Designing a minibinder for a Priestia Ger(x)C domain

This site on the Ger(x)C family spore germination C-terminal domain-containing protein from Priestia poses a mixed chemical problem. An exposed strand offers backbone hydrogen bonds, while the surface around it combines aromatic side chains with charged ones that are costly to bury unpaired. No experiment was performed, so all structures and binding effects here are computed predictions.

Target sequence: MSVEIKGIALFNGEKFSGITLKDEEAKTLLLLSNKKNKYMTMTDKVKMNGKEYIVSYDVAKAKSKLKIKVRSNHQLEVKVPVSLKVSITEFTYGEVGSDDLIKKIENTINKNVQNKAEKVVEKLQKANCDFLEVGRELMAYHPDVWKELEWKKDYAQIDIKPDVTVEVIHRGIIN

Starting binder: MSAPLKIIVFVRAKDGRKLTAEEKEEVDRLLAEIAERKGLDRPPGIAVIDKNDAEKSLRELFKGSEEDARAIYEQFSR

Predicted starting complex, target first:
């Protein structure tokens, strides 16, 4: 709470890749890789009646996994399911007083985190930065596939799909 | 000896001052959870830099390769 995550620089081996993640993208990378990140505050925009408002929320629980599927044509599909439970701490529209409003906020957060997660994965692959350790998972559980890969070349081409699910568990009322 | 660096995480105290030792420990606890994966070894290669001391910290981290330090610093300074 007393410190903020401001950004992440991505490395390709021992060299800076030229690619950084700022603010919310950096936090999103940590959510993709972290099972217990309970104290991260995030901010998103919610559109109400054609106007944009700010919602702030704490990620109370986060759980992410890597699931690797080898398709019949030997193509790899990596899914990154991410389950988030969030508590709303501030909403500039006003009080969060109805279930319909909560559901709209929940759906908006889900969509925005999904979009950020997709962009973060794209940046990881452009940077050739396997921070999520897909290679280690392949080596451990799919060694026959691993033997046929040249990971420094192939990582950027792997089909990696985050799949974010968000549940609002507390609707805090902060004015 | 040195593990390949994968990321540098930049942090800042909310009041804009340099991080205290206690605040650095808080960041380390936050990041230690990243190392927990399905029985695999924790990945090395995460460094943490206080944004308020970024230029000095980057130069120390990249002794002998200041081009990367400069490029990173420029992206986070503005």
């Amino acid at each position: 709470m007393s410190v903020e995550i401001k950004g992440i620089a991505l490395f390709n081996g021992e060299k800076f890749s030229g690619i950084t993640l700022k603010d919310e993208e950096a936090k999103t990378l940590l959510l993709l890789s972290n099972k217990k990140n309970k104290y991260m505050t995030m901010t998103d925009k919610v559109k109400m009646n054609g106007k944009e408002y700010i919602v702030s929320y704490d990620v109370a629980k986060a759980k992410s996994k890597l699931k690797i599927k080898v398709r019949s044509n030997h193509q790899l599909e990596v899914k990154v399911p991410v389950s988030l439970k969030v508590s709303i701490t501030e909403f500039t529209y006003g009080e969060v007083g109805s279930d319909d409003l909560i559901k709209k906020i929940e759906n908006t957060i889900n969509k925005n985190v999904q979009n950020k997660a997709e962009k973060v994965v794209e940046k990881l692959q452009k940077a050739n930065c396997d921070f999520l350790e897909v290679g280690r998972e392949l080596m451990a559980y799919h060694p026959d596939v691993w033997k046929e890969l040249e990971w420094k070349k192939d990582y950027a081409q792997i089909d990696i799909k985050p799949d974010v699910t968000v549940e609002v568990i507390h609707r805090g009322i902060i004015n | 000896m040195s593990a390949p660096l994968k990321i540098i995480v930049f942090v800042r105290a909310k009041d804009g001052r340099k991080l205290t030792a206690e605040e650095k420990e808080e960041v380390d606890r936050l990041l230690a959870e990243i190392a927990e994966r399905k029985g695999l070894d924790r990945p090395p290669g995460i460094a943490v830099i206080d944004k308020n001391d970024a230029e000095k910290s980057l130069r120390e981290l990249f002794k002998g390769s200041e081009e990367d330090a400069r490029a990173i610093y420029e992206q986070f300074s503005r």

The 78-residue binder pairs its first strand with the target's, with its first and third helices alongside. Target residues are labelled as such, and all others are the binder's. Each candidate combines several mutations on the best design so far, so explanations are inferences.

Candidate 1 is F10I/E26D/I34T/F76M. Strand residue F10 pairs with target K6 and G7, and E26 grazes target M1. I34 rests on target L30 and F131, and F76 on target G7, I8 and T20. These mutations are expected to weaken the complex. I10 keeps the pairing, but M76 loses target I8 and T34 shifts to target K35, suggesting poorer hydrophobic burial.

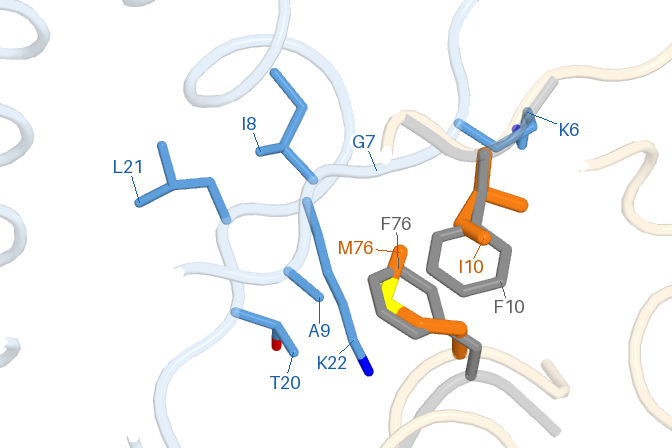
F76M and F10I near target K6, G7, I8 and T20, with old side chains gray, new ones orange and target residues blue. Throughout, dashed lines are the polar contacts of just the one model drawn; some don't hold up in repeat predictions, and the text doesn't count them.

Candidate 2 is I8N/L19F/D68S/I72L. I8 pairs with target A9 and lies against target F11, while L19 touches target V3. On the third helix, D68 and I72 meet target F16, with I72 also reaching target A9 and F11. The binder is predicted to attach far less firmly. No reliable pose emerges, though polar asparagine plausibly suits target F11 poorly.

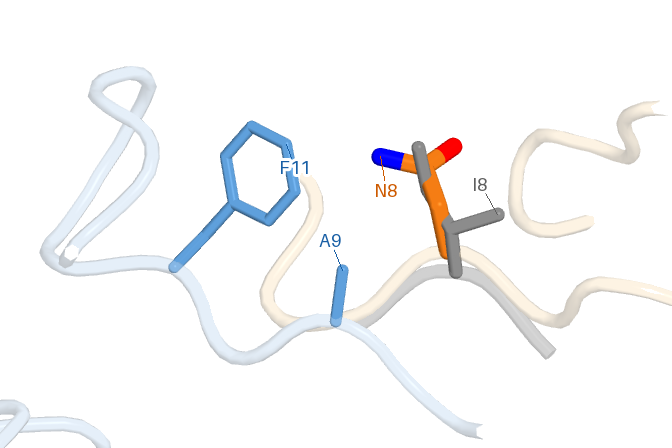
I8N beside target A9 and F11.

Candidate 3 is I7P/E36D/D41E/F76N. Strand residue I7 contacts target I8 and F131, and F76 covers target G7, I8 and T20. E36 and D41 contribute little contact. Predicted binding falls sharply. The pose is uncertain, but proline could distort the strand, and asparagine removes a hydrophobic ring.

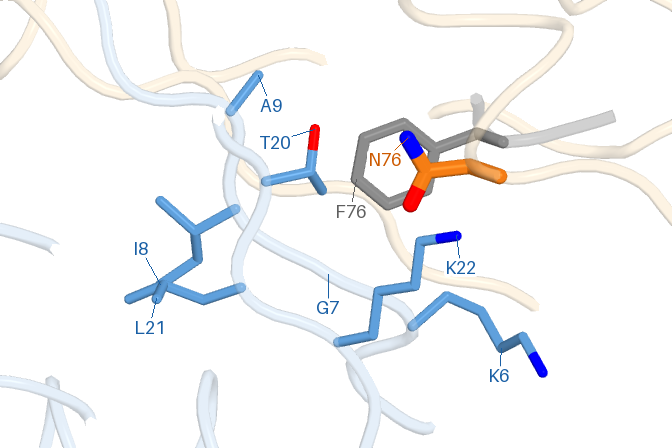
F76N near target G7, I8 and T20.

Candidate 4 is I7L/I8M/V9Y/Q75T. The three strand residues lie against target I8, F11 and F131, while Q75 hydrogen-bonds to target G18, T20 and K22. The complex is expected to be much weaker. Again there is no dependable pose. Replacing three consecutive beta-branched residues, which favor strands, may spoil the pairing edge.

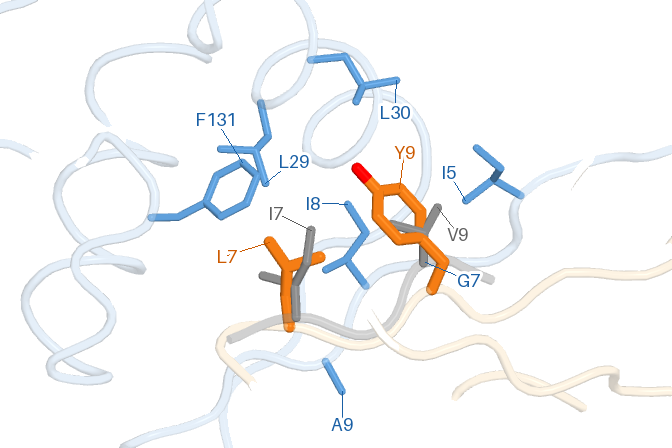
I7L and V9Y near target I5, I8, L30 and F131.

Candidate 5 is I8M/F10H/R12I/E26Q. I8, F10 and R12 pair with target A9, K6, G7 and E4, while E26 brushes target M1. The modelled binder holds far less firmly. The backbone bonds survive and K51 leaves target K6, too small a change to explain the loss.

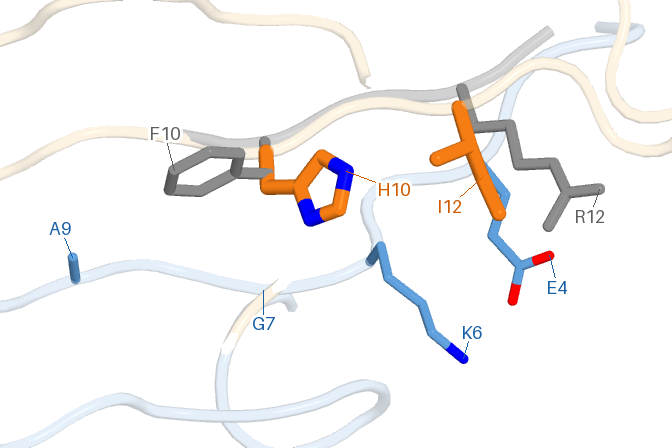
F10H and R12I beside target E4, K6, G7 and A9.

Candidate 6 is K6H/R12Q/L30E/F76I. Loop residue K6 bonds to the backbone of target F11 and D130, touches target F131 and forms a salt bridge with target E133. R12 lies against target K6, L30 skims target I5 and N37, and F76 covers target G7, I8 and T20. Predicted binding rises, and this becomes the best design so far. H6 retains only target F11 and F131, Q12 keeps its pairing, and I76 stays on target G7 and T20. E30 meets target K38 and Y39, while E26 gains a salt bridge to target K38. Better charge matching near the target's lysines may help.

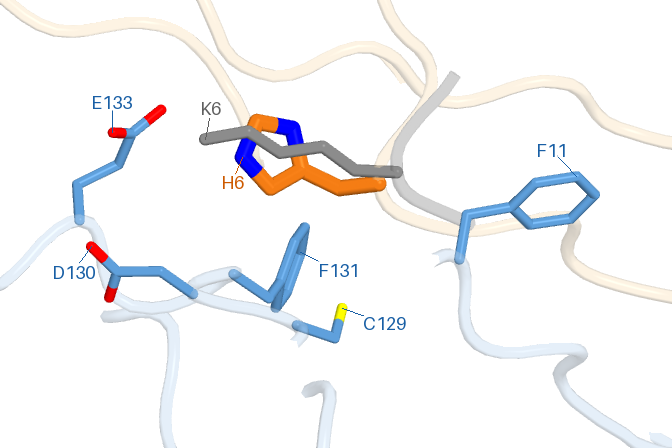
K6H among target F11, D130, F131 and E133.

Candidate 7 is L31M/R37S/G45A/Q75E. On the first helix, L31 touches target I5 and Y39, and R37 touches target E133. G45 has no lasting contact, and Q75 bonds to target G18, T20 and K22. The complex is expected to be about as strong, so the mutations are not kept. M31 moves to target L30 and S37 to target K35. E75 loses the bonds to target G18 and T20 but meets target F16, so the changes may cancel.

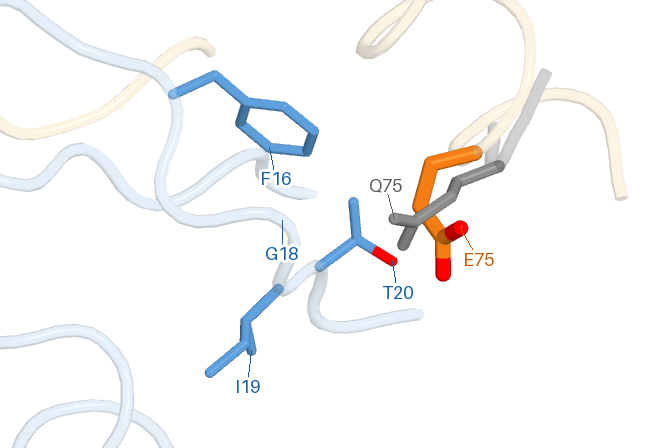
Q75E near target F16, G18 and T20.

Candidate 8 is M1Q/F10Y/F62A/R78E. M1 grazes target E14, F10 sits over target G7, loop residue F62 rests on target F11, and R78 bonds through its backbone to target K22. Attachment is predicted to be far less firm. Y10 keeps the pairing and E78 gains a salt bridge to target K22, but A62 cannot reach target F11. Uncovering that ring, or placing a hydroxyl at position 10, may outweigh the charge pair.

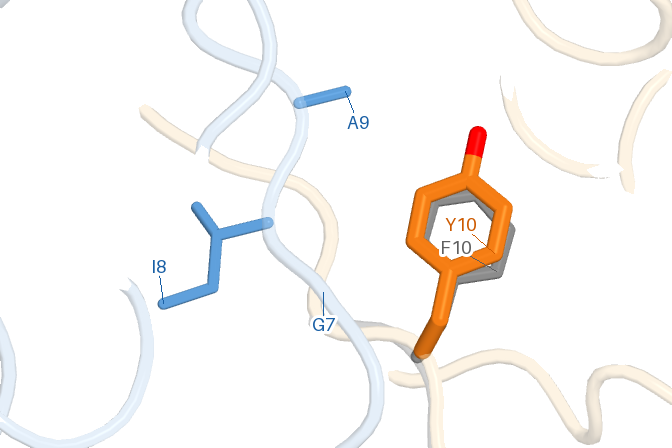
F10Y beside target G7, I8 and A9.

Candidate 9 is I8R/L19A/V27A/R78Q. I8 lies on target F11, L19 skims target M1 and V3, V27 touches target V3 and Y39, and R78 bonds to target K22. Computed binding drops steeply. R8 still pairs but brings charge to a hydrophobic patch, while A27 and Q78 keep only faint contact. Both effects could contribute.

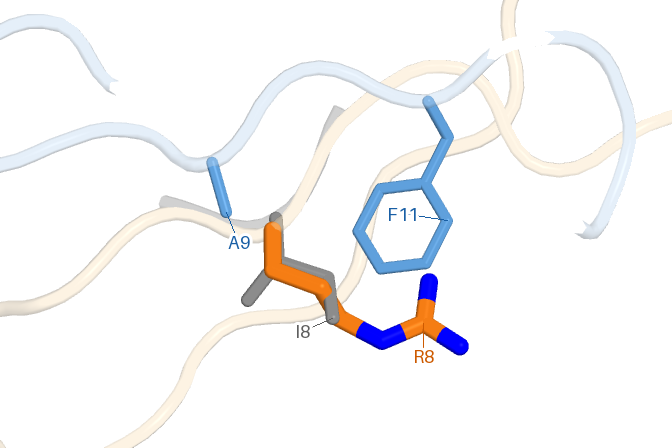
I8R beside target A9 and F11.

Candidate 10 is L31M/K38L/K51W/F62M. L31 touches target I5 and Y39, while K38, on the same helix, has no stable partner. Loop residues K51 and F62 touch target K6 and F11, respectively. The set is expected to strengthen the complex and becomes the best design so far. L38 settles against target S33, F131 and L132, E33 forms a salt bridge with target K35, and R37 bonds to target N34. W51 and M62 keep their partners, while M31 makes only light contact. Leucine's new hydrophobic packing and the loss of a lysine beside target K6 are plausible causes, though neither is isolated.

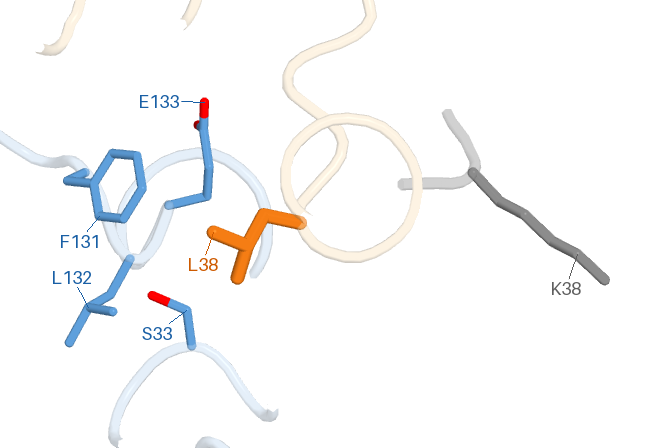
K38L near target S33, F131, L132 and E133, with the old binder laid onto the new pose.

Candidate 11 is P4M/I7V/E30R/A71T. P4 grazes target G13 and E14, and A71 grazes target F16. I7 contacts target I8 and F131, while E30 touches target K35 and hydrogen-bonds to target Y39. The binder is predicted to hold less firmly. V7 keeps its partners, but R30 shifts to target M1 and K38, and the helix's bonds to target Y39, N34 and K35 disappear. Charge reversal beside these lysines is a likely cost.

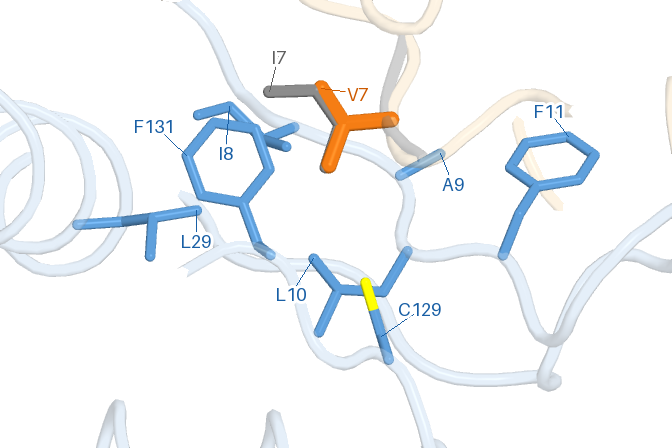
I7V near target I8, L10 and F131.

Candidate 12 is V9A/F10S/K14H/D68F. V9 rests on target I5 and I8, F10 pairs with target K6 and G7, K14 pairs with target S2, and D68 touches target F16. Predicted binding falls a long way. F68 retains target F16, but A9 loses contact and S10 and H14 lose their backbone bonds. Small side chains probably cannot keep the strand seated.

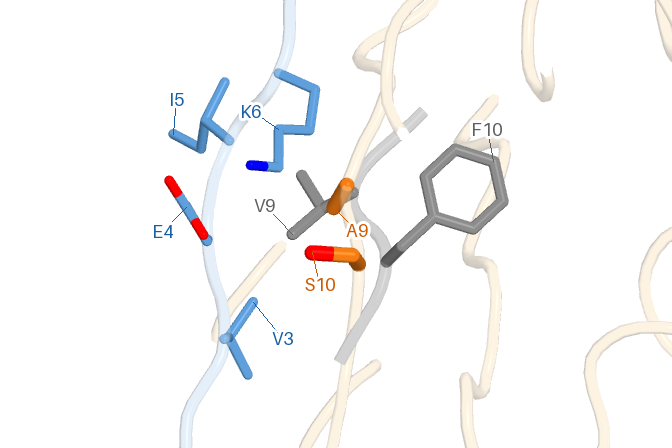
F10S and V9A near target V3, E4, I5 and K6, with the old binder laid onto the new pose.

Candidate 13 is V27P/E33D/L38I/Q75R. V27 touches target Y39, E33 forms a salt bridge with target K35, L38 contacts target S33, F131 and L132, and Q75 bonds to target G18 and T20. A much weaker complex is expected. P27 and D33 lose contact, I38 shifts to target E133, and R75 loses the bond to target T20. Proline may disrupt the first helix, and aspartate may be too short to reach the lysine.

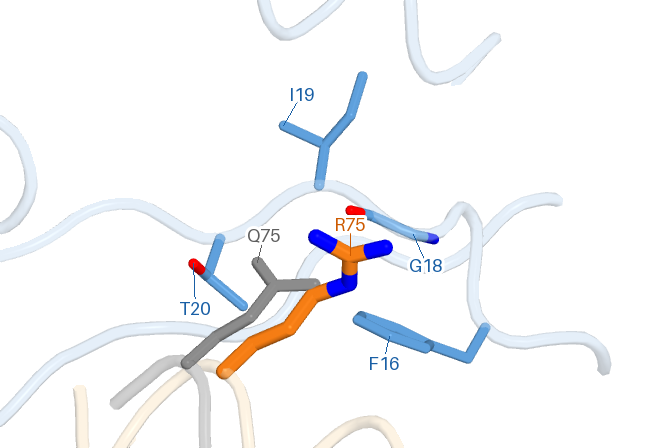
Q75R near target F16, G18 and T20.

Candidate 14 is H6K/Q12R/Q75K/I76F, which restores three starting residues. H6 meets target F11 and F131, Q12 pairs with target E4, Q75 bonds to target G18 and T20, and I76 touches target K6, G7 and T20. Attachment is predicted to be about equally firm, so the best design so far stands. K6 and R12 form salt bridges with target E133 and E4, and F76 also reaches target I8 and K22. However, R12 approaches the like-charged target K6, and K75 loses the bond to target T20, perhaps offsetting those gains.

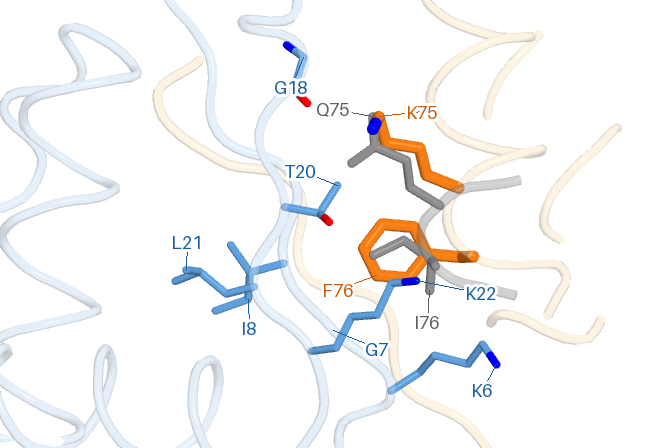
I76F and Q75K near target G7, I8, G18, T20 and K22.

Candidate 15 is I7A/K14A/E23Q/E26L. I7 contacts target I8 and F131, K14 touches target S2 and E4, E23 bonds to target S2, and E26 skims target M1 and Y39. Modelled binding falls. L26 gains packing on target Y39, but A7 loses target I8, A14 keeps only backbone pairing, and Q23 loses its hydrogen bond. Reduced side-chain contact along the strand probably contributes.

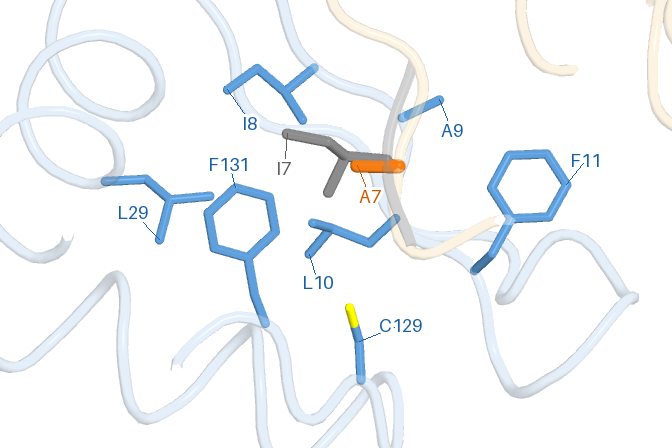
I7A near target I8, L10 and F131.

The best design overall is candidate 10, carrying K6H/R12Q/L30E/L31M/K38L/K51W/F62M/F76I. It has a confidently modelled interface and is predicted to bind far better than the start.

Final binder: MSAPLHIIVFVQAKDGRKLTAEEKEEVDREMAEIAERLGLDRPPGIAVIDWNDAEKSLRELMKGSEEDARAIYEQISR

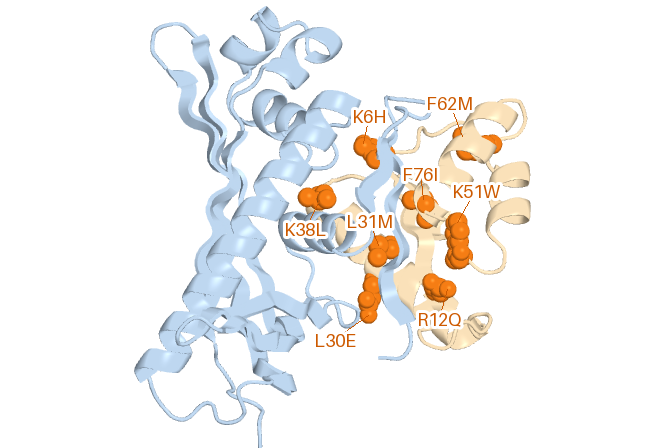
The final complex, with the target pale blue, the binder pale orange and side chains that differ from the start as orange spheres.

The predictions favor a binder that pairs its backbone along target S2 to F11 and keeps the hydrophobic run I7, I8, V9 and F10. Every candidate altering that run fares worse, even with conservative replacements, though always alongside other mutations. Around the strand, the favored side chains are leucine at 38 against target F131 and L132, a sizeable hydrophobe at 62 on target F11, isoleucine at 72 on target F16, and isoleucine or phenylalanine at 76 over target G7 and T20. Glutamates at 30 and 33 suit target Y39 and K35, while positions 6, 12 and 75 appear to tolerate some polar alternatives. The models argue against proline in the pairing strand or first helix, smaller or polar residues in the hydrophobic run, positive charge at 30, and giving up packing to gain a peripheral salt bridge.